Researcher: The target is a lumazine-binding protein from Holophagaceae, possibly just one domain of it: MPRGESKYVGTIRGNLALSPGAGLALGPEDACRAIKRTVSAFTEAWYWGDEAALRATLHPDHLNRLLTLGDDKRPLGVQAALGAGIAPERRTASIRVLDLRPASASAVAELHGWVVHLHLAKASGAWRVVNALWETRPVQGA

The starting design is a 64-residue minibinder: SIEDLVEWVVKAEEKEIADIFKSPDYKSVMKSSKAHKEFKSLLEEEQKDHPKSEVINFILFIQS

The predicted pose of the binder on its target:
């Protein structure tokens, strides 16, 4: 990654707003990468219907919530299984870290048919999902 | 069979969706492009007879 001369103009999404010429003590790209690993594990577990793997990415006191038109309160077990209904070739994920602090972060995962808004916390050296807010979104293409 | 799976979807309540998605029949259908297209086509026909089915409409939404 170039330094100094090359700004991350088109892709600055939380992790790059901190970078040029003066970094955090931890290096924002290292933290961003660790957060993306946690979110990727979360989305992978969701797509394969692996509830145990999904719970392993979560802080103990979190709740999943489906947010659509109207208030929709699906149990975690039902929401955790919905990704498995999607054909494997459509299981895409686009992950963005929106805000990064020393021990907390926010991220977004754009999935097939859903957007997941995430809050994460760093505890004992590991990033965990504290909060997941699920929103249905229109699917583009067949 | 695909027809048995479609019948299950038609009769299912929302709480059964997770069981459908975990079933071997559903997983097999989703791994075959031809089976997937047939399943979707049969559900689209059933949707005509069950236009207010939340389960049919949801599954077609995620297949779209």
């Amino acid at each position: 990654m170039p330094r100094g001369e090359s700004k991350y103009v088109g892709t600055i999404r939380g992790n790059l707003a901190l970078s040029p010429g003066a970094g955090l003590a931890l290096g924002p790209e290292d933290a961003c990468r660790a957060i993306k690993r946690t979110v990727s594990a979360f989305t992978e577990a969701w797509y394969w219907g692996d509830e145990a793997a999904l719970r392993a990415t979560l802080h103990p006191d979190h709740l999943n919530r489906l947010l659509t038109l109207g208030d929709d309160k699906r149990p975690l077990g039902v929401q955790a299984a919905l990704g498995a209904g999607i054909a494997p070739e459509r299981r895409t994920a686009s992950i963005r870290v929106l805000d990064l602090r020393p021990a907390s972060a926010s991220a977004v995962a754009e999935l097939h048919g859903w957007v997941v808004h995430l809050h994460l916390a760093k505890a004992s050296g590991a990033w965990r999902v504290v909060n997941a807010l699920w929103e249905t979104r229109p699917v583009q293409g067949a | 069979s695909i027809e048995d799976l479609v019948e299950w979807v038609v009769k299912a309540e929302e709480k059964e969706i997770a069981d459908i998605f975990k079933s071997p029949d559903y997983k097999s259908v989703m791994k075959s492009s031809k089976a997937h297209k047939e399943f979707k086509s049969l559900l689209e026909e059933e949707q005509k007879d069950h236009p207010k089915s939340e389960v049919i409409n949801f599954i077609l939404f995620i297949q779209s």

How does it sit?

Modeller: Every structure and verdict here comes from computation, with predicted interfaces scored in place of binding measurements. Binder F21, on helix 2, lies against the target's helical residues L82, A84 and G85, while binder E14 forms a salt bridge with target R74. Y26, on helix 3, hydrogen-bonds to the backbone of target G85.

On binder helix 5, F58 rests on target L82 and W114, F61 on G113 and T136, and I62 on G85. Binder Q63 also hydrogen-bonds to the G85 backbone, and the main chain of Q63 and S64 bonds to target R90.

Researcher: What does K22->L + F58->Y + F61->W do?

Modeller: It is far superior by the score and becomes the best design so far. Y58 keeps the old ring's packing and adds hydrogen bonds to target W114 and the L82 backbone. The larger W61 still covers target G113 and T136 but also reaches W114 and V139. L22 grazes target W48, G49 and A84, where lysine had no lasting contact. Added hydrogen bonds and buried surface plausibly help, though this design cannot divide the credit.

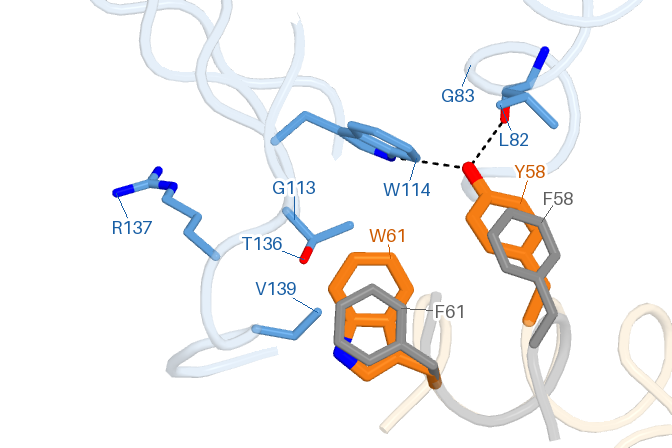
F61->W and F58->Y beside target L82, G113, W114, T136 and V139, with old side chains gray, new ones orange and target residues blue. Only one of the repeated predictions is pictured each time, with dashes for its possible hydrogen bonds; the discussion ignores those that don't recur across predictions.

Researcher: And H36->L + S64->Q on top of that?

Modeller: The pair is superior by the score, so both changes are carried forward. At the binder's tip, Q64 retains the main-chain bond to target R90, and its longer side chain reaches V139. On helix 4, L36 gives up histidine's faint touch on target A87. The new packing may explain the gain, but neither change is tested alone.

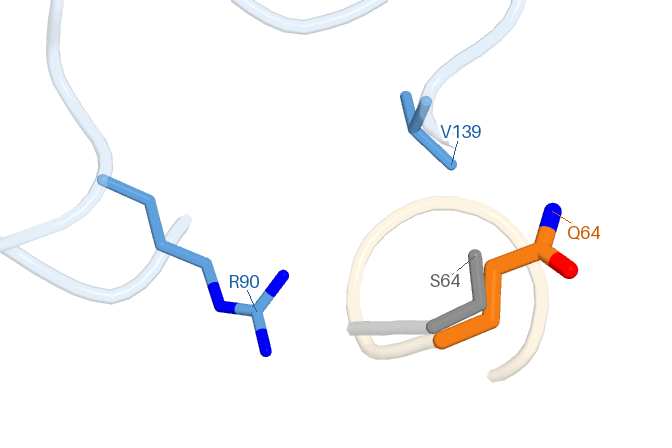
S64->Q with target R90 and V139.

Researcher: What about A18->V + Y26->N?

Modeller: By the score it is far inferior to the best design so far, with no reliable binding pose predicted. Binder A18 only brushes target A81, and valine might crowd that spot. Asparagine is probably too short to reproduce Y26's packing and hydrogen bond at target G85. Either could be responsible.

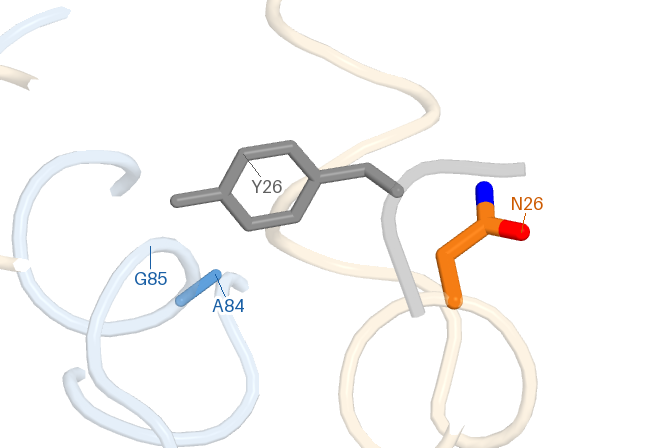
Y26->N near target A84 and G85, overlaid on the earlier design's pose.

Researcher: How does F21->R + Q64->Y fare?

Modeller: It too is far inferior by the score, and its placement is uncertain. Arginine brings a charge to the nonpolar patch of target L82, A84 and G85 that F21 covers, which is probably costly. Tyrosine also adds bulk where Q64 meets target V139, so the blame may be shared.

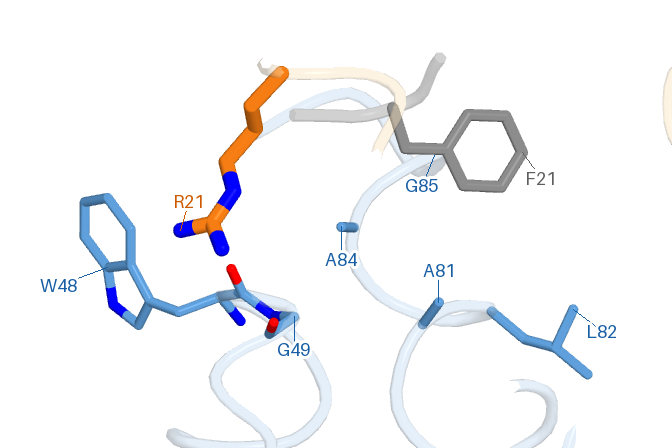
F21->R near target L82, A84 and G85, placed on the earlier design's pose.

Researcher: Suppose the only change is F21->V.

Modeller: That alone is far inferior by the score, leaving no trustworthy pose. Valine is nonpolar but short and branched, and presumably cannot span target L82, A84 and G85 as the ring does. Being hydrophobic is evidently not enough here.

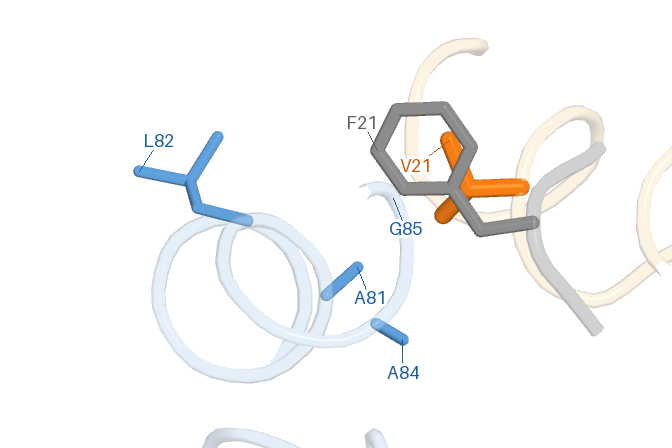
F21->V with target A81, L82, A84 and G85.

Researcher: And A18->S?

Modeller: The score is about level, so alanine stays. Serine makes the same glancing contact with target A81, suggesting that this position accepts a small side chain, polar or not.

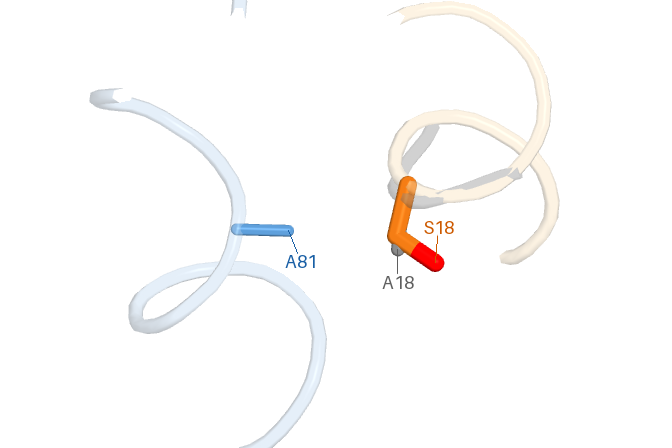
A18->S beside target A81.

Researcher: What comes of E14->Q + F21->V + Y26->L?

Modeller: A design far inferior by the score, with no dependable pose. Q14 lacks the charge for the salt bridge to target R74, and L26 has no hydroxyl to offer the G85 backbone. But F21->V already causes such a loss alone, so we learn little about the other two.

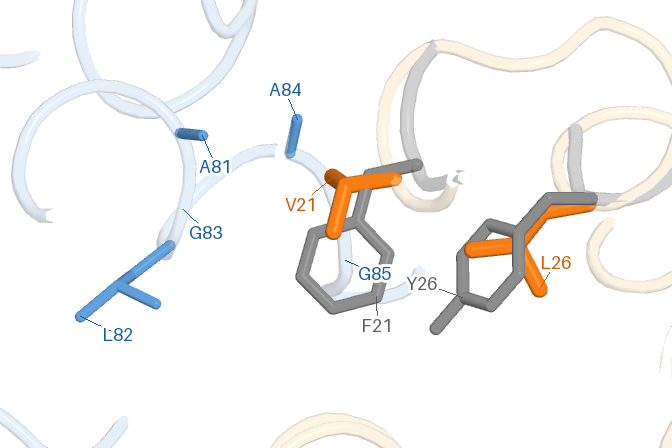
F21->V and Y26->L near target L82, A84 and G85, superimposed on the earlier design's pose.

Researcher: How about A18->V + Y58->L + Q63->R?

Modeller: This combination comes out far inferior by the score, and the prediction cannot place it with confidence. Leucine cannot make Y58's hydrogen bonds to target L82 and W114. Arginine replaces the glutamine bonded to the G85 backbone and puts a positive charge near target R90. With V18 also present, the cause cannot be singled out.

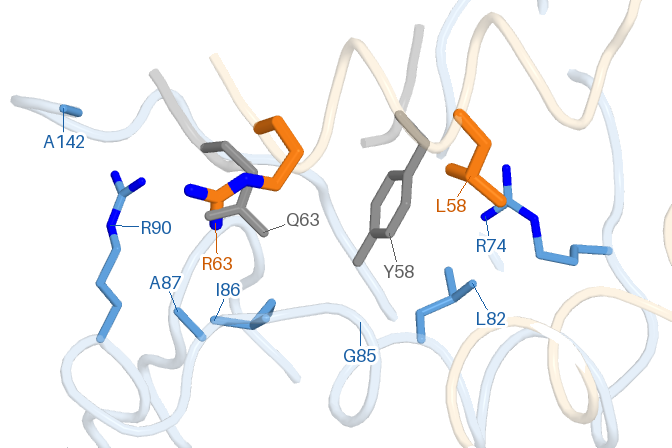
Y58->L and Q63->R with target L82, G85, A87 and R90.

Researcher: What happens with Y26->W?

Modeller: It is far inferior by the score, again without a convincing pose. Y26 both rests on target G85 and hydrogen-bonds to its backbone. Tryptophan is aromatic too, but bulkier, with its donor in a different place. I infer that this site needs tyrosine's particular shape and hydroxyl position.

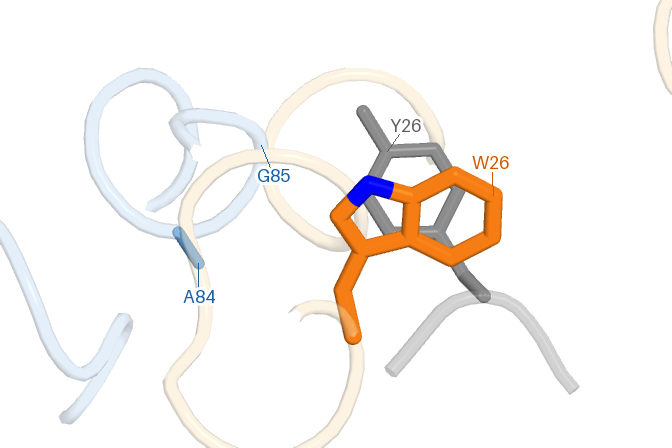
Y26->W near target A84 and G85, laid over the earlier design's pose.

Researcher: And F21->D + I62->A?

Modeller: The score rates it far inferior, and no clear pose emerges. Aspartate puts a short, charged group on the nonpolar patch around target L82. Alanine trims the side chain that leans on target G85 and I86. The earlier results at binder position 21 make aspartate the likelier cause, though it is not isolated.

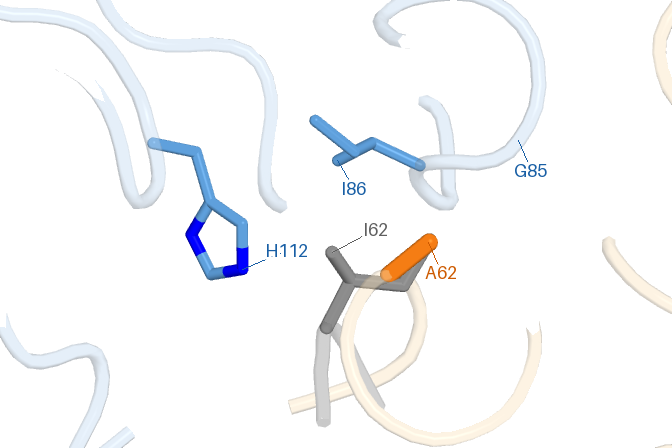
I62->A near target G85, I86 and H112, set onto the earlier design's pose.

Researcher: What does W61->H give?

Modeller: A far inferior result by the score. Histidine forms a hydrogen bond to the backbone of target G113, but loses tryptophan's packing across G113, W114, T136 and V139. Binder M30 also loses contact with target A87, and Q64 with V139. One hydrogen bond apparently cannot replace that broad ring surface.

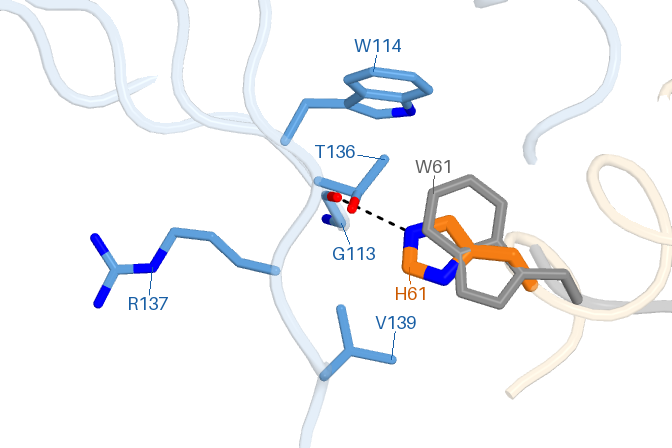
W61->H with target G113, W114, T136 and V139.

Researcher: What about I62->S?

Modeller: Superior by the score, it takes over as the best design so far. Serine gives up the packing on target G85 and I86 but keeps the main-chain bond to H112. Elsewhere, binder Q63 gains a hydrogen bond to the backbone of target A87, the Q64 main chain bonds to H112, and L22 settles against G49. The smaller residue may let the end of helix 5 seat better.

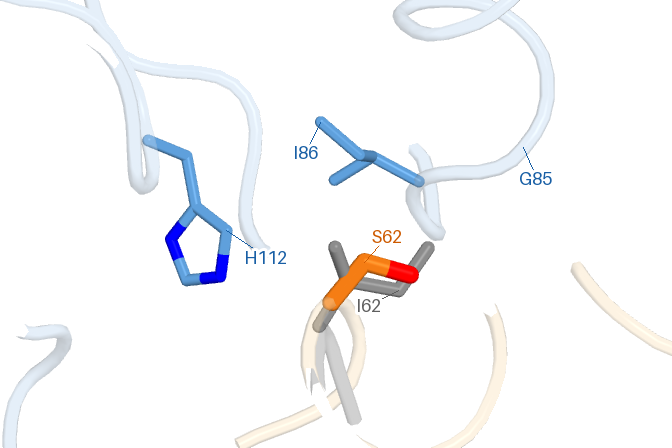
I62->S beside target G85, I86 and H112.

Researcher: From there, how does E45->K + Q63->M do?

Modeller: It is inferior by the score. Binder position 45, on helix 4, has no persistent target contact with either charge. M63 keeps the main-chain bond to target R90 but has no amide for the G85 and A87 backbone, and Q64's bond to target H112 goes too. Those losses probably dominate, even though binder K40 no longer sits near the like-charged R90.

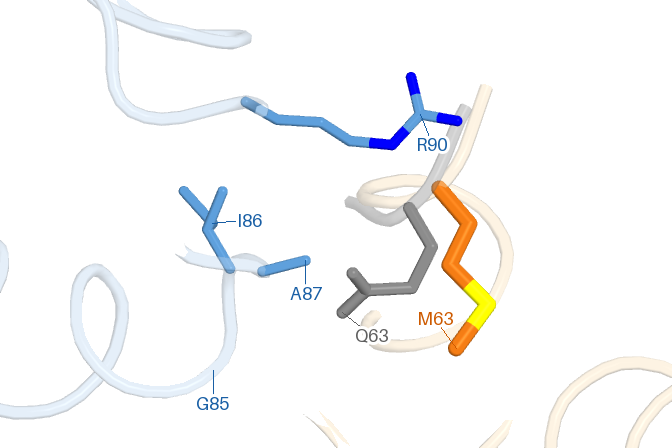
Q63->M with target G85, I86, A87 and R90.

Researcher: And E14->Y + F21->L?

Modeller: By the score, that is inferior to the best design so far. Y14 still touches target V78, but an ordinary hydrogen bond to R74 replaces the salt bridge. L21 holds target L82 and G85 while losing A84. Binder L22 picks up target A81, but Y58 loses both its packing and its bond with W114. Leucine seems a partial substitute for the ring, though the cost cannot be split between the changes.

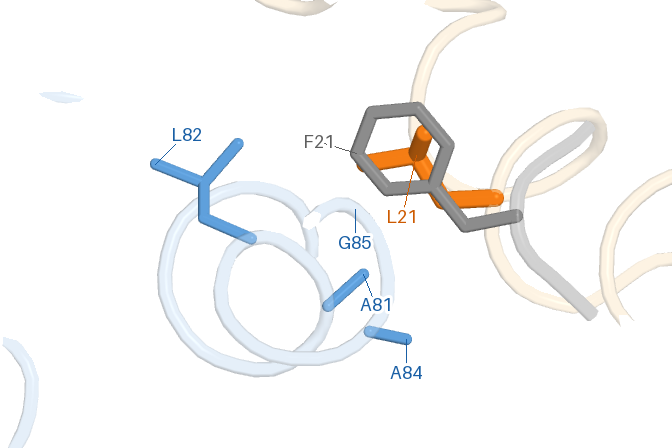
F21->L with target A81, L82, A84 and G85.

Researcher: What is the outcome of L36->Q + W61->H?

Modeller: It ranks far inferior by the score. Q36 makes hydrogen bonds to target E89 and R90, where leucine only skimmed A87 and R90, and binder K40 is no longer close to R90. But H61 merely grazes target R137 and V139, leaving tryptophan's patch on G113, W114 and T136. Since histidine was already costly alone, it probably accounts for the drop.

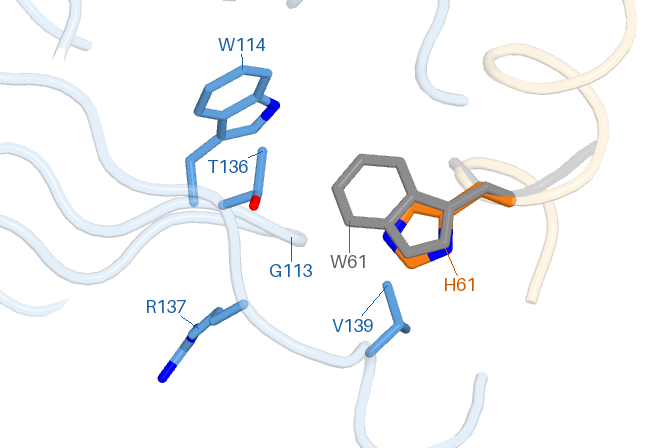
W61->H with target G113, W114, T136, R137 and V139.

Researcher: What does D25->G do?

Modeller: The design is far inferior by the score and has no reliable pose. Binder D25 makes no consistent target contact, so the contacts do not explain this. Glycine's flexibility may loosen helix 3, which carries the neighbouring Y26.

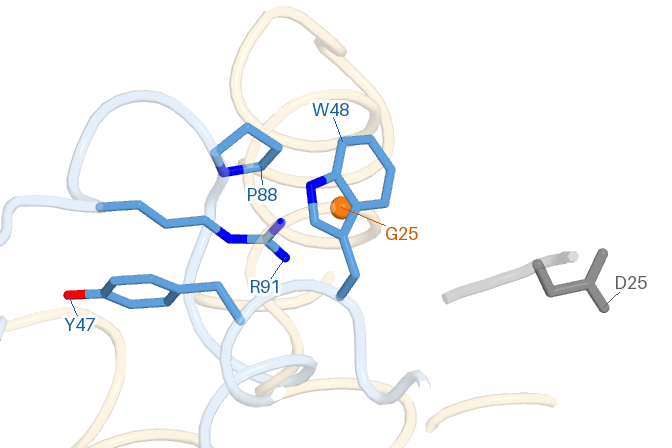
D25->G with target Y47, W48, P88 and R91, overlaid on the earlier design's pose.

Researcher: And E7->K?

Modeller: The score is essentially unchanged, and glutamate stays. This position on binder helix 1 has no lasting contact with the target before or after, which probably explains why reversing its charge matters so little.

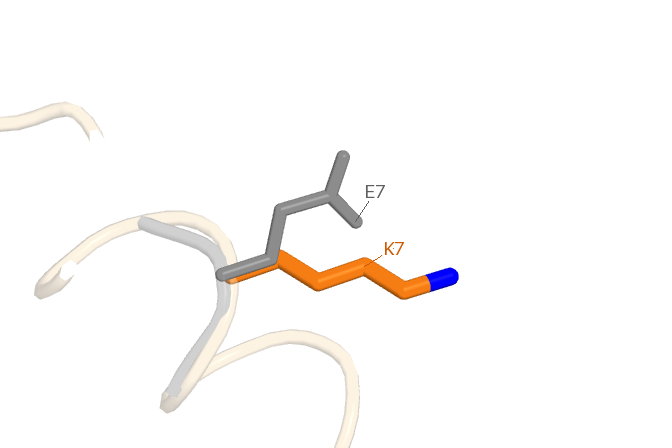
E7->K, with no target residue near enough to draw.

Researcher: How about D4->K + D19->S + S33->P?

Modeller: It roughly ties by the score and is not adopted. Binder positions 4 and 19 stay out of the interface. Proline drops S33's light touch on target E89, while binder Q64 gains packing on A142, with no evident net effect.

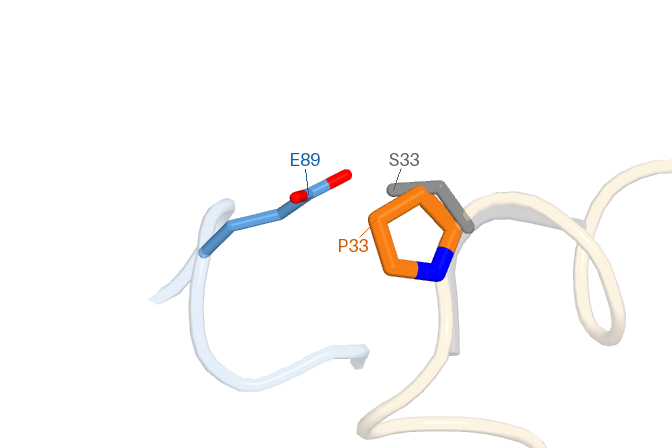
S33->P near target E89.

Researcher: Which design is best overall?

Modeller: The one carrying K22->L + H36->L + F58->Y + F61->W + I62->S + S64->Q. It is far superior to the start by the score, and its interface is confidently predicted: SIEDLVEWVVKAEEKEIADIFLSPDYKSVMKSSKALKEFKSLLEEEQKDHPKSEVINYILWSQQ

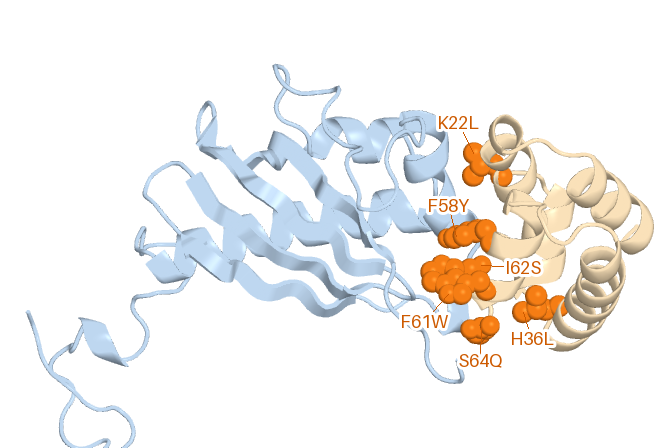
The final complex, with the target pale blue, the binder pale orange and side chains that differ from the start as orange spheres.

Researcher: So what does this target want from a binder?

Modeller: The predictions favor aromatic cover over target L82 to G85 and the patch around W114, combined with hydrogen bonds to exposed backbone. That means phenylalanine at binder position 21, tyrosine at 26 for target G85, and tryptophan at 61 across target G113, W114 and T136. Tyrosine at 58, bonding to target L82 and W114, belongs to the favored set, though it is never tested alone.

At the binder's end, they favor a small serine at 62 and glutamines at 63 and 64, engaging target G85, A87, R90, H112 and V139. Along binder helix 2, the best design has glutamate at 14 for target R74, with nonpolar I17 against V78 and L82, and L22 against G49.

The predictions argue against short or charged residues at binder position 21, tryptophan at 26, histidine at 61 and glycine at 25. More tentatively, they discourage giving up the hydrogen-bonding groups at 58 and 63. Changing charges away from the interface, at binder positions 4, 7 and 19, makes little difference to predicted binding.